# Reviewing a minibinder interface on a Chitinophaga DUF4382 protein

The surface covered by the binder was a stretch of strands and neighboring loops on a DUF4382 domain-containing protein from Chitinophaga. Aromatic and aliphatic side chains lay there among polar and charged ones.

Target sequence: MRQLIALAGILLLISACKHDDNEPIRKFTSFQVDSLIVLAEDPTAVLTPANLTDNDATNDYPVLNILATGNHDETVQFSLISETENIQTGDYSSTIYGNAFQLGFAGLDYNLQANFNYGTLNLHITKVIDTLIEGSFDGELVDTTGTISPKPLVKGFLRVVFKRDTL

Starting binder, a helical design of 85 residues: SELEEVDEVIALAEKDPEAFADSALILLYQAFERDDEDVWNKFIDYLKDNPEYFKLVVEKVASQMGGKMSKEFHEEFIEDYKKAQ

Predicted structure:
């Protein structure tokens, strides 16, 4: 009862700031890890082009790096390998080496991750319009230090706008 | 489909109310961010007919207060709850 009264008071303050129908397209990622819900506004995304000239096979493909901050200061990172400089819809799951997800927590020394070697990321880019990307994801996150048992990652969605990094 | 996800979340309500509230929050947040009025309205209509579950979702939403993105979502969700009162 007290929480509903306090919530109604907050609503009155927020309602004075009317929703603007001309707002730009929203960029976000959100997901659930076990009982933890992460809501992250306004991710940054950078596509780093392939570099075939430096004898380093680790950068022979374009990489989309996505960084976000969750609503409780979680750190969220995706690294997605693109076959071409023009990112396409399709499978970007951790069964492909280089596709990875990482979740970090403010004030804690461990991370939860999914990559080719540990855990599982199932990620599908479902929409590409120029630099706008949407995708869905789920999987299982693991802590490679062994401090935390594996955690399900479910209900993942992302919408980002990337910029192209230059060589 | 996203509308089938609404039915899956609803099916949790009696069997696991905490999982229901968790799933409802993320479903509504994603519908809000995507401007998916069909998913939003279908789930809000269910909550209006089920005030005990609406209250559970309100409490879950309130637990997320403090992040800037939750402010806009919170405004729209709480506005709908308030109208159902």
């Amino acid at each position: 009862m007290r929480q509903l009264i306090a919530l109604a008071g907050i609503l009155l303050l927020i309602s004075a700031c009317k929703h603007d129908d001309n707002e730009p397209i929203r960029k976000f990622t959100s997901f659930q890890v076990d009982s933890l819900i992460v809501l992250a506004e306004d991710p940054t995304a950078v596509l780093t082009p392939a570099n075939l000239t430096d004898n380093d096979a680790t950068n022979d493909y374009p990489v989309l790096n996505i960084l976000a901050t969750g609503n409780h200061d979680e750190t969220v990172q995706f690294s997605l390998i693109s076959e071409t400089e023009n990112i396409q819809t399709g499978d970007y799951s951790s069964t492909i080496y280089g596709n990875a997800f990482q979740l970090g927590f403010a004030g804690l020394d461990y991370n939860l991750q999914a990559n080719f070697n540990y855990g599982t990321l199932n990620l599908h880019i479902t929409k590409v319009i120029d630099t706008l990307i949407e995708g869905s994801f789920d999987g299982e996150l693991v802590d490679t230090t062994g401090t935390i048992s594996p955690k399900p990652l479910v209900k993942g969605f992302l919408r980002v706008v990337f910029k192209r990094d230059t060589l | 489909s996203e509308l089938e996800e609404v039915d899956e979340v609803i099916a949790l309500a009696e069997k696991d109310p905490e999982a229901f509230a968790d799933s409802a929050l993320i479903l509504l947040y994603q519908a809000f961010e995507r401007d998916d009025e069909d998913v939003w309205n279908k789930f809000i209509d269910y909550l209006k007919d089920n005030p005990e579950y609406f209250k559970l979702v309100v409490e879950k939403v309130a637990s997320q207060m403090g992040g800037k993105m939750s402010k806009e979502f919170h405004e729209e969700f709480i506005e709908d709850y308030k109208k159902a009162q």

The binder's helix 2 lay across target strand residues including F28, S30, I37 and F157, while helices 4 and 5 reached the target's N71 and L39. All structures and binding outcomes described here were computed, and none was measured experimentally. Each trial made replacements in the best binder so far, called the reference, and was judged against it.

## The strand face and the adjoining loop

Trial 1 replaced Q with L at position 30 and E with M at position 75: a far worse binder, by prediction. Binder Q30 had hydrogen-bonded to target S30 and the K155 backbone while resting against F157, whereas binder E75 had only grazed the target. The variant could not be placed reliably. Leucine cannot make those side-chain bonds, so position 30 was the likelier cause, though it was not isolated.

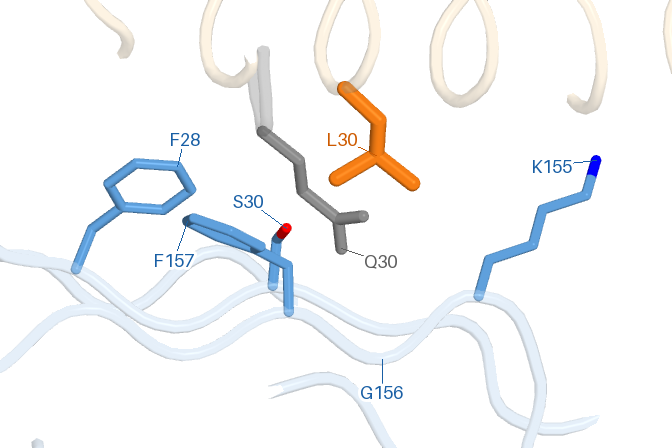
Q to L at position 30, with the old side chain in gray, the new one in orange, and target residues including S30, K155 and F157 in blue. Here and below, any dashes link polar atoms that lie close in one sampled model; a bond that most other predictions lack is treated as absent in the text.

In trial 2, the variant with Q to D at position 64 fell far below the reference in predicted binding. Binder Q64, on helix 4, had hydrogen-bonded to N71 in a target loop. With aspartate, no dependable complex emerged, perhaps because a shorter, charged side chain that cannot donate a hydrogen bond suited this spot poorly.

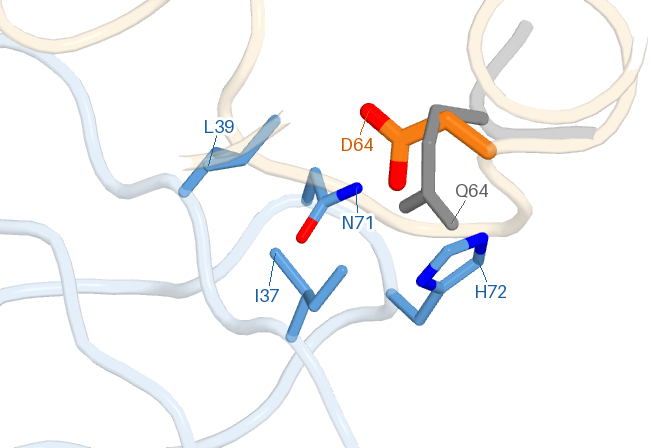
Q to D at position 64, with the variant laid onto the earlier pose near target I37, N71 and H72.

Introduced into the reference in trial 3, R to Q at position 34 produced a large loss in predicted binding. Binder R34 had lain against target F28 and F157, close to the like-charged R159. Removing that repulsion might have helped, yet the binder's placement became uncertain. Arginine's long chain and flat end probably mattered more as cover for the aromatic rings.

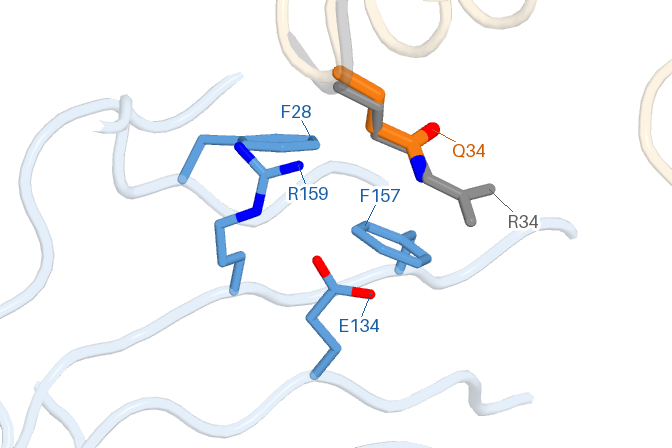
R to Q at position 34, beside target F28, F157 and R159.

## Around target I37 and L39

Trial 4 combined M to K at position 69 with E to K at position 75: probably a neutral change in modelled binding. Binder M69 had touched target L39, and binder E75 had brushed target I14 and C17. Neither lysine found a lasting partner and the binder shifted, suggesting that these helix 5 contacts were dispensable. The replacements were not kept.

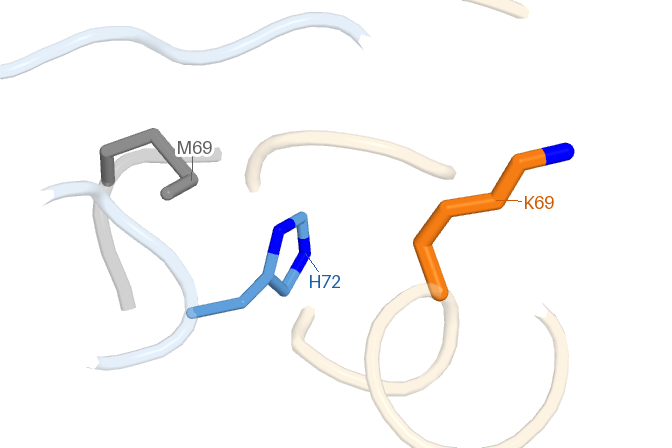
M to K at position 69, with the old binder laid onto the new pose near target H72.

The trial 5 variant, with I to F at position 26 and G to Q at position 67, greatly underperformed the reference in predicted binding. Binder I26 had nestled among target S30, F31, Q32 and K155, while G67, in a binder loop, had skimmed target N71. No convincing arrangement remained. The ring may have crowded the strands, or losing glycine may have strained the loop.

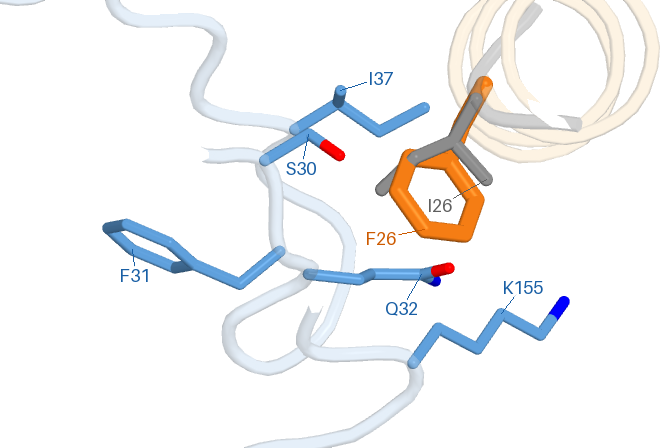
I to F at position 26, among target S30, F31, Q32 and K155.

In trial 6, D to E at position 22 produced no net change in predicted binding. The longer side chain kept the contact with target I37 and added a hydrogen bond to target Q32. However, the binder moved and its M69 left target L39, so the gain and loss may have cancelled. The reference was unchanged.

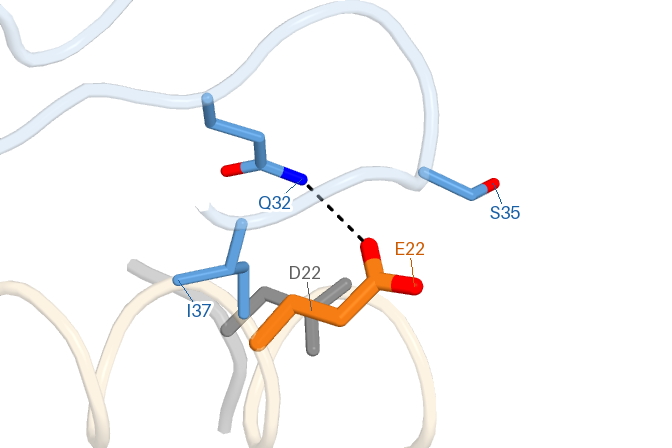
D to E at position 22, near target Q32, S35 and I37.

Trial 7 made the replacement M to W at position 69: by prediction, about as good a binder. Tryptophan leaned on target L39 as methionine had, with a shift in pose. The extra hydrophobic bulk apparently offered no advantage, and it was not carried forward.

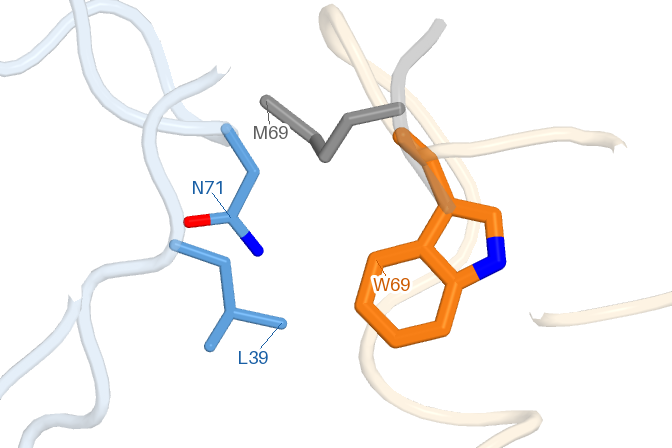
M to W at position 69, with the old binder laid onto the new pose beside target L39 and N71.

With Q to N at position 64, the trial 8 variant outperformed the reference in predicted binding and took its place. The binder shifted, and the hydrogen bond to target N71 now involved the backbone. Asparagine is nearly the same size as the aspartate of trial 2, which suggested that a shorter side chain suited this site when it remained a neutral amide.

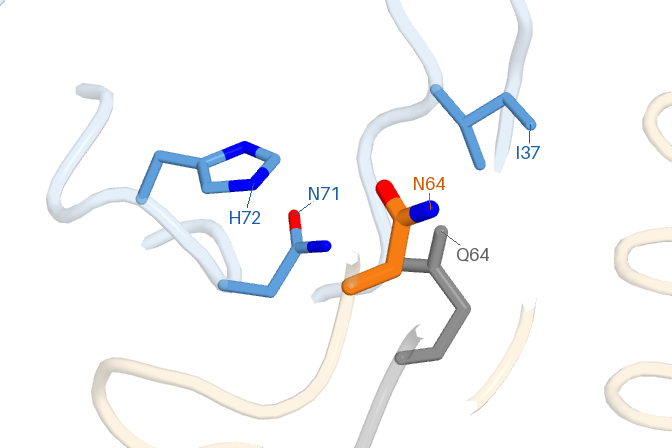
Q to N at position 64, near target I37, N71 and H72.

## The middle of helix 2

Introduced into the new reference in trial 9, Q to D at position 30 caused a steep loss in computed binding. Glutamine had linked target S30 to the K155 backbone and lain against F157; the aspartate variant had no trustworthy placement. Together with trial 1, this suggested that the site needed both glutamine's reach and its hydrogen-bonding amide.

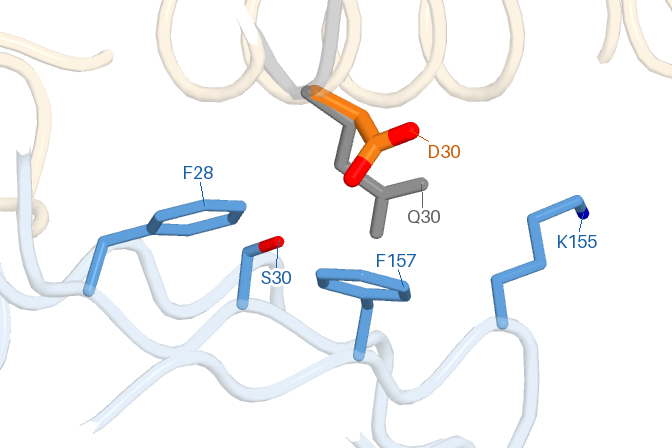
Q to D at position 30, with the variant laid onto the earlier pose by target S30, K155 and F157.

Trial 10 tested R to A at position 34: a much weaker binder, as modelled. Alanine is too short to reproduce arginine's contact with target F28 and F157, and the complex was left unresolved. As in trial 3, a shorter, uncharged residue fared poorly, although the roles of length and charge were not separated.

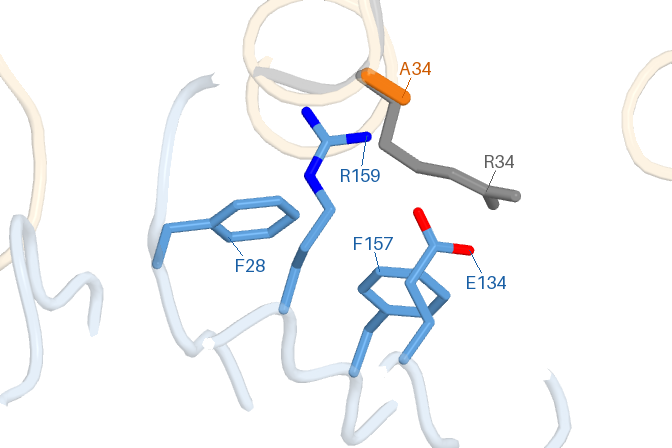
R to A at position 34, with the variant laid onto the earlier pose by target F28, F157 and R159.

The trial 11 variant, carrying I to V at position 26 and Y to H at position 29, trailed the reference by a wide margin in predicted binding. Binder I26 had contacted target Q32, I37 and K155. Binder Y29 had covered target F28, S30 and L39 and hydrogen-bonded to E41. No reliable pose was found, possibly because the smaller histidine could not span that patch, though valine may have contributed.

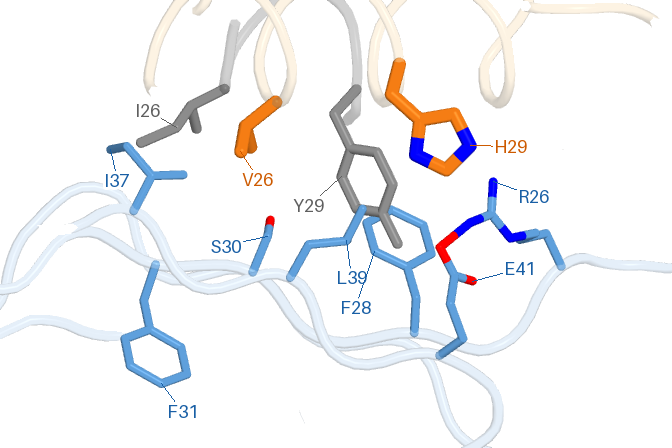
Y to H at position 29 and I to V at position 26, with target F28, S30, I37, L39 and E41.

## The flanks near target I37 and K155

In trial 12, D to N at position 22 and M to E at position 69 together produced a gain in predicted binding, and both entered the reference. Binder N22 kept aspartate's contact with target I37. Binder M69 had rested on target L39 and N71, whereas E69, in a shifted pose, only brushed target E41 and N71. These contacts did not explain the gain, and neither replacement could be credited alone.

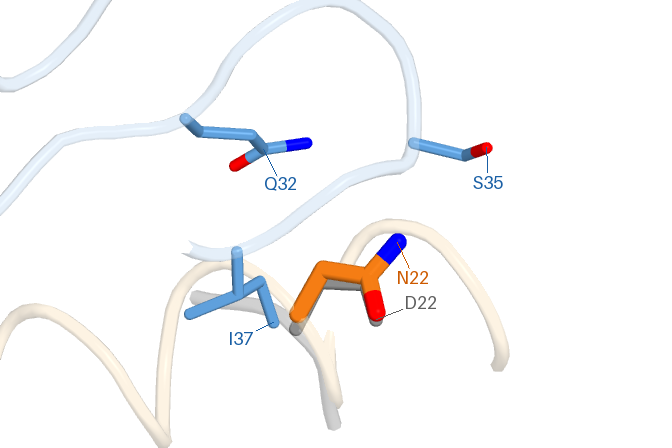
D to N at position 22, beside target Q32, S35 and I37.

Trial 13 paired E to T at position 5 with I to V at position 26: a neutral change by prediction, and not retained. Binder E5's salt bridge to target K155 disappeared. Valine kept isoleucine's contact with target K155 and exchanged F31 for I37, while binder S1 gained contacts with target S136 and F137. Valine's apparent acceptability here pointed toward histidine as the problem in trial 11.

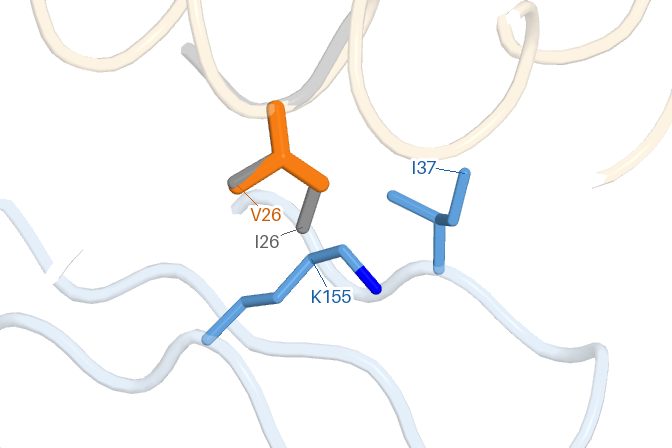
I to V at position 26, with the old binder laid onto the new pose by target I37 and K155.

## Helix 2 between target R26 and K155

In trial 14, the variant with E to K at position 33 severely underperformed the reference in predicted binding. Binder E33 had lain against target R26 and F28, near the like-charged E41, with a backbone hydrogen bond to R159. Lysine might have complemented target E41, but no clear binding mode emerged. Repulsion from the target's R26 and R159 was a plausible cause.

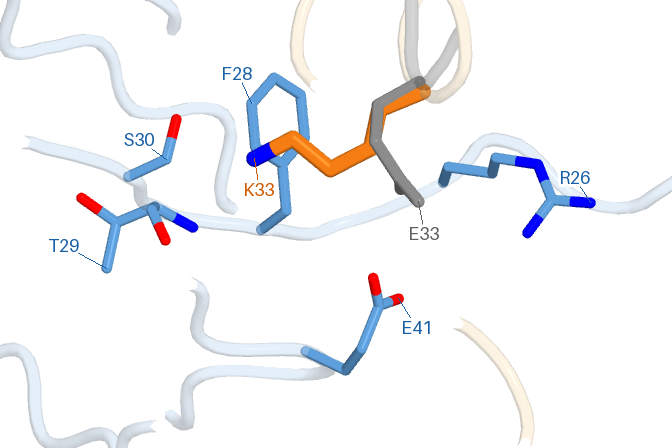
E to K at position 33, with the variant laid onto the earlier pose near target R26, F28 and E41.

Introduced together in trial 15, I to Y at position 26 and K to W at position 60 produced a large loss in modelled binding. Binder I26 had sat against target F31 and K155, while binder K60 had no lasting target partner. The variant's position was uncertain. The echo of trial 5 suggested too little room for a ring at position 26, although both trials included another replacement.

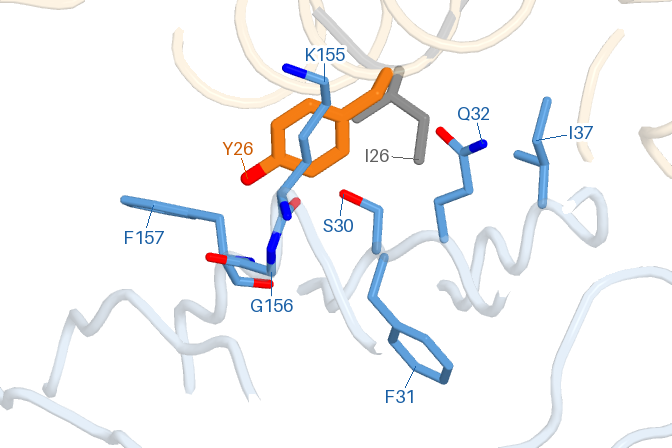
I to Y at position 26, with the variant laid onto the earlier pose among target F31, Q32, I37 and K155.

Trial 16 tested E to M at position 33: a better predicted binder, and the new reference. Methionine preserved the contacts with target R26 and F28 and the backbone bond to R159, without placing a negative charge near E41. Given the lysine result, an uncharged side chain seemed the best fit among these mixed charges.

The pose also shifted. Binder F32 and K68 gained backbone hydrogen bonds to target R26 and E41, respectively, and binder D35 formed a salt bridge with target R26. Losses included binder Y29's hydrogen bond to target E41 and binder I26's contact with target K155.

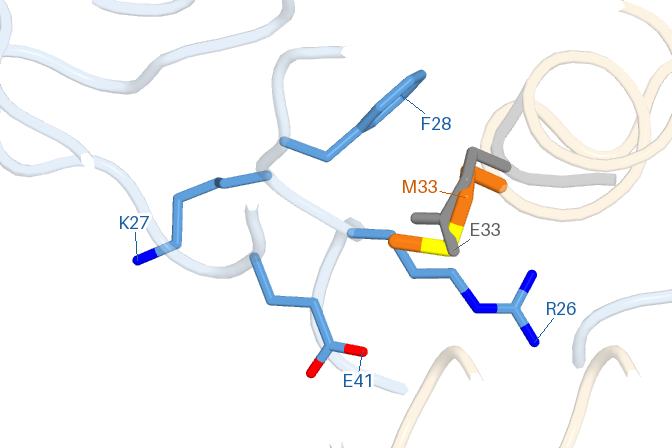
E to M at position 33, beside target R26, K27, F28 and E41.

## The target loops at N71 and R26

The trial 17 variant, with N to S at position 64 and E to D at position 69, underperformed the reference in predicted binding. Binder N64 had touched target I37 and made a backbone hydrogen bond with N71; serine made one with target H72 instead as the pose moved. Binder E69 had by now acquired a salt bridge to target R26 and a backbone bond to E41, and aspartate held neither. Lost reach at either position could have explained the decline.

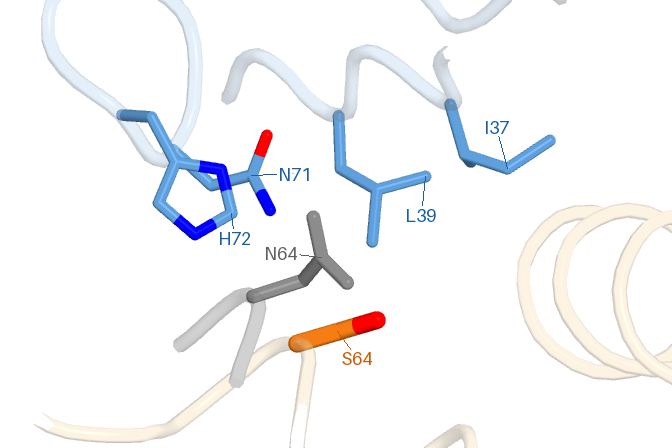
N to S at position 64, near target I37, N71 and H72.

In trial 18, D to G at position 35 and E to K at position 37 produced no net change in predicted binding and were not adopted. Glycine gave up the salt bridge to target R26, and binder position 37 had no persistent target contact before or after. The bridge may have been dispensable, or offset by new contacts such as binder S63's backbone hydrogen bond to target H72.

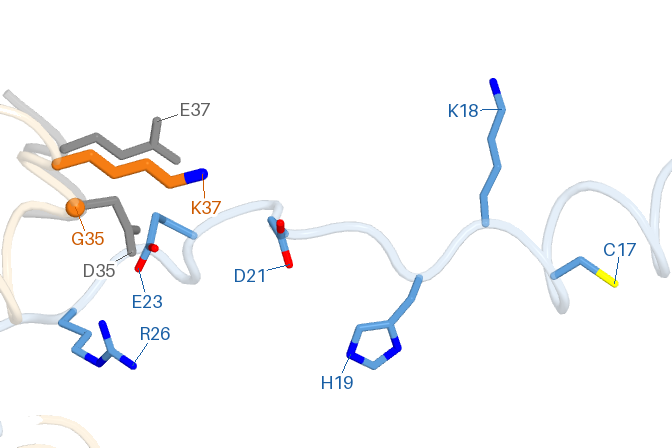
D to G at position 35 and E to K at position 37, with target residues including K18, D21, E23 and R26.

## The interface as a whole

The best design came from trial 16 and was predicted to bind far better than the start, with a confidently modelled interface. It carried D to N at position 22, E to M at position 33, Q to N at position 64 and M to E at position 69.

Final binder: SELEEVDEVIALAEKDPEAFANSALILLYQAFMRDDEDVWNKFIDYLKDNPEYFKLVVEKVASNMGGKESKEFHEEFIEDYKKAQ

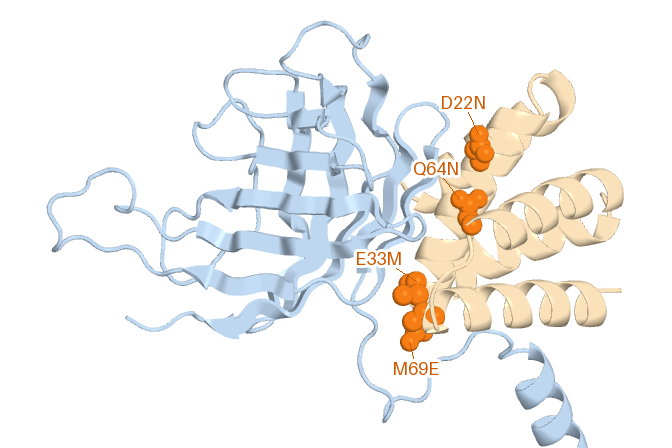
The whole final complex, with the target in pale blue, the binder in pale orange and side chains that differ from the start as orange spheres.

The predictions favored an interface carried by binder helix 2, with glutamine at position 30 bonding to target S30 and K155, and arginine at 34 covering target F28 and F157. Position 33 did best with uncharged methionine against target R26 and F28. Evidence from paired replacements also supported tyrosine at 29 and a branched aliphatic residue at 26. Beside that core, the predictions preferred a short neutral amide at 64, near target N71, and asparagine at 22 together with glutamate at 69.

The binder replacements to avoid, by prediction, were aspartate at 30 or 64, lysine at 33, and shorter neutral residues at 34. Aromatic rings at 26, histidine at 29, leucine at 30, and serine at 64 with aspartate at 69 were also disfavored, though none of these was tested alone.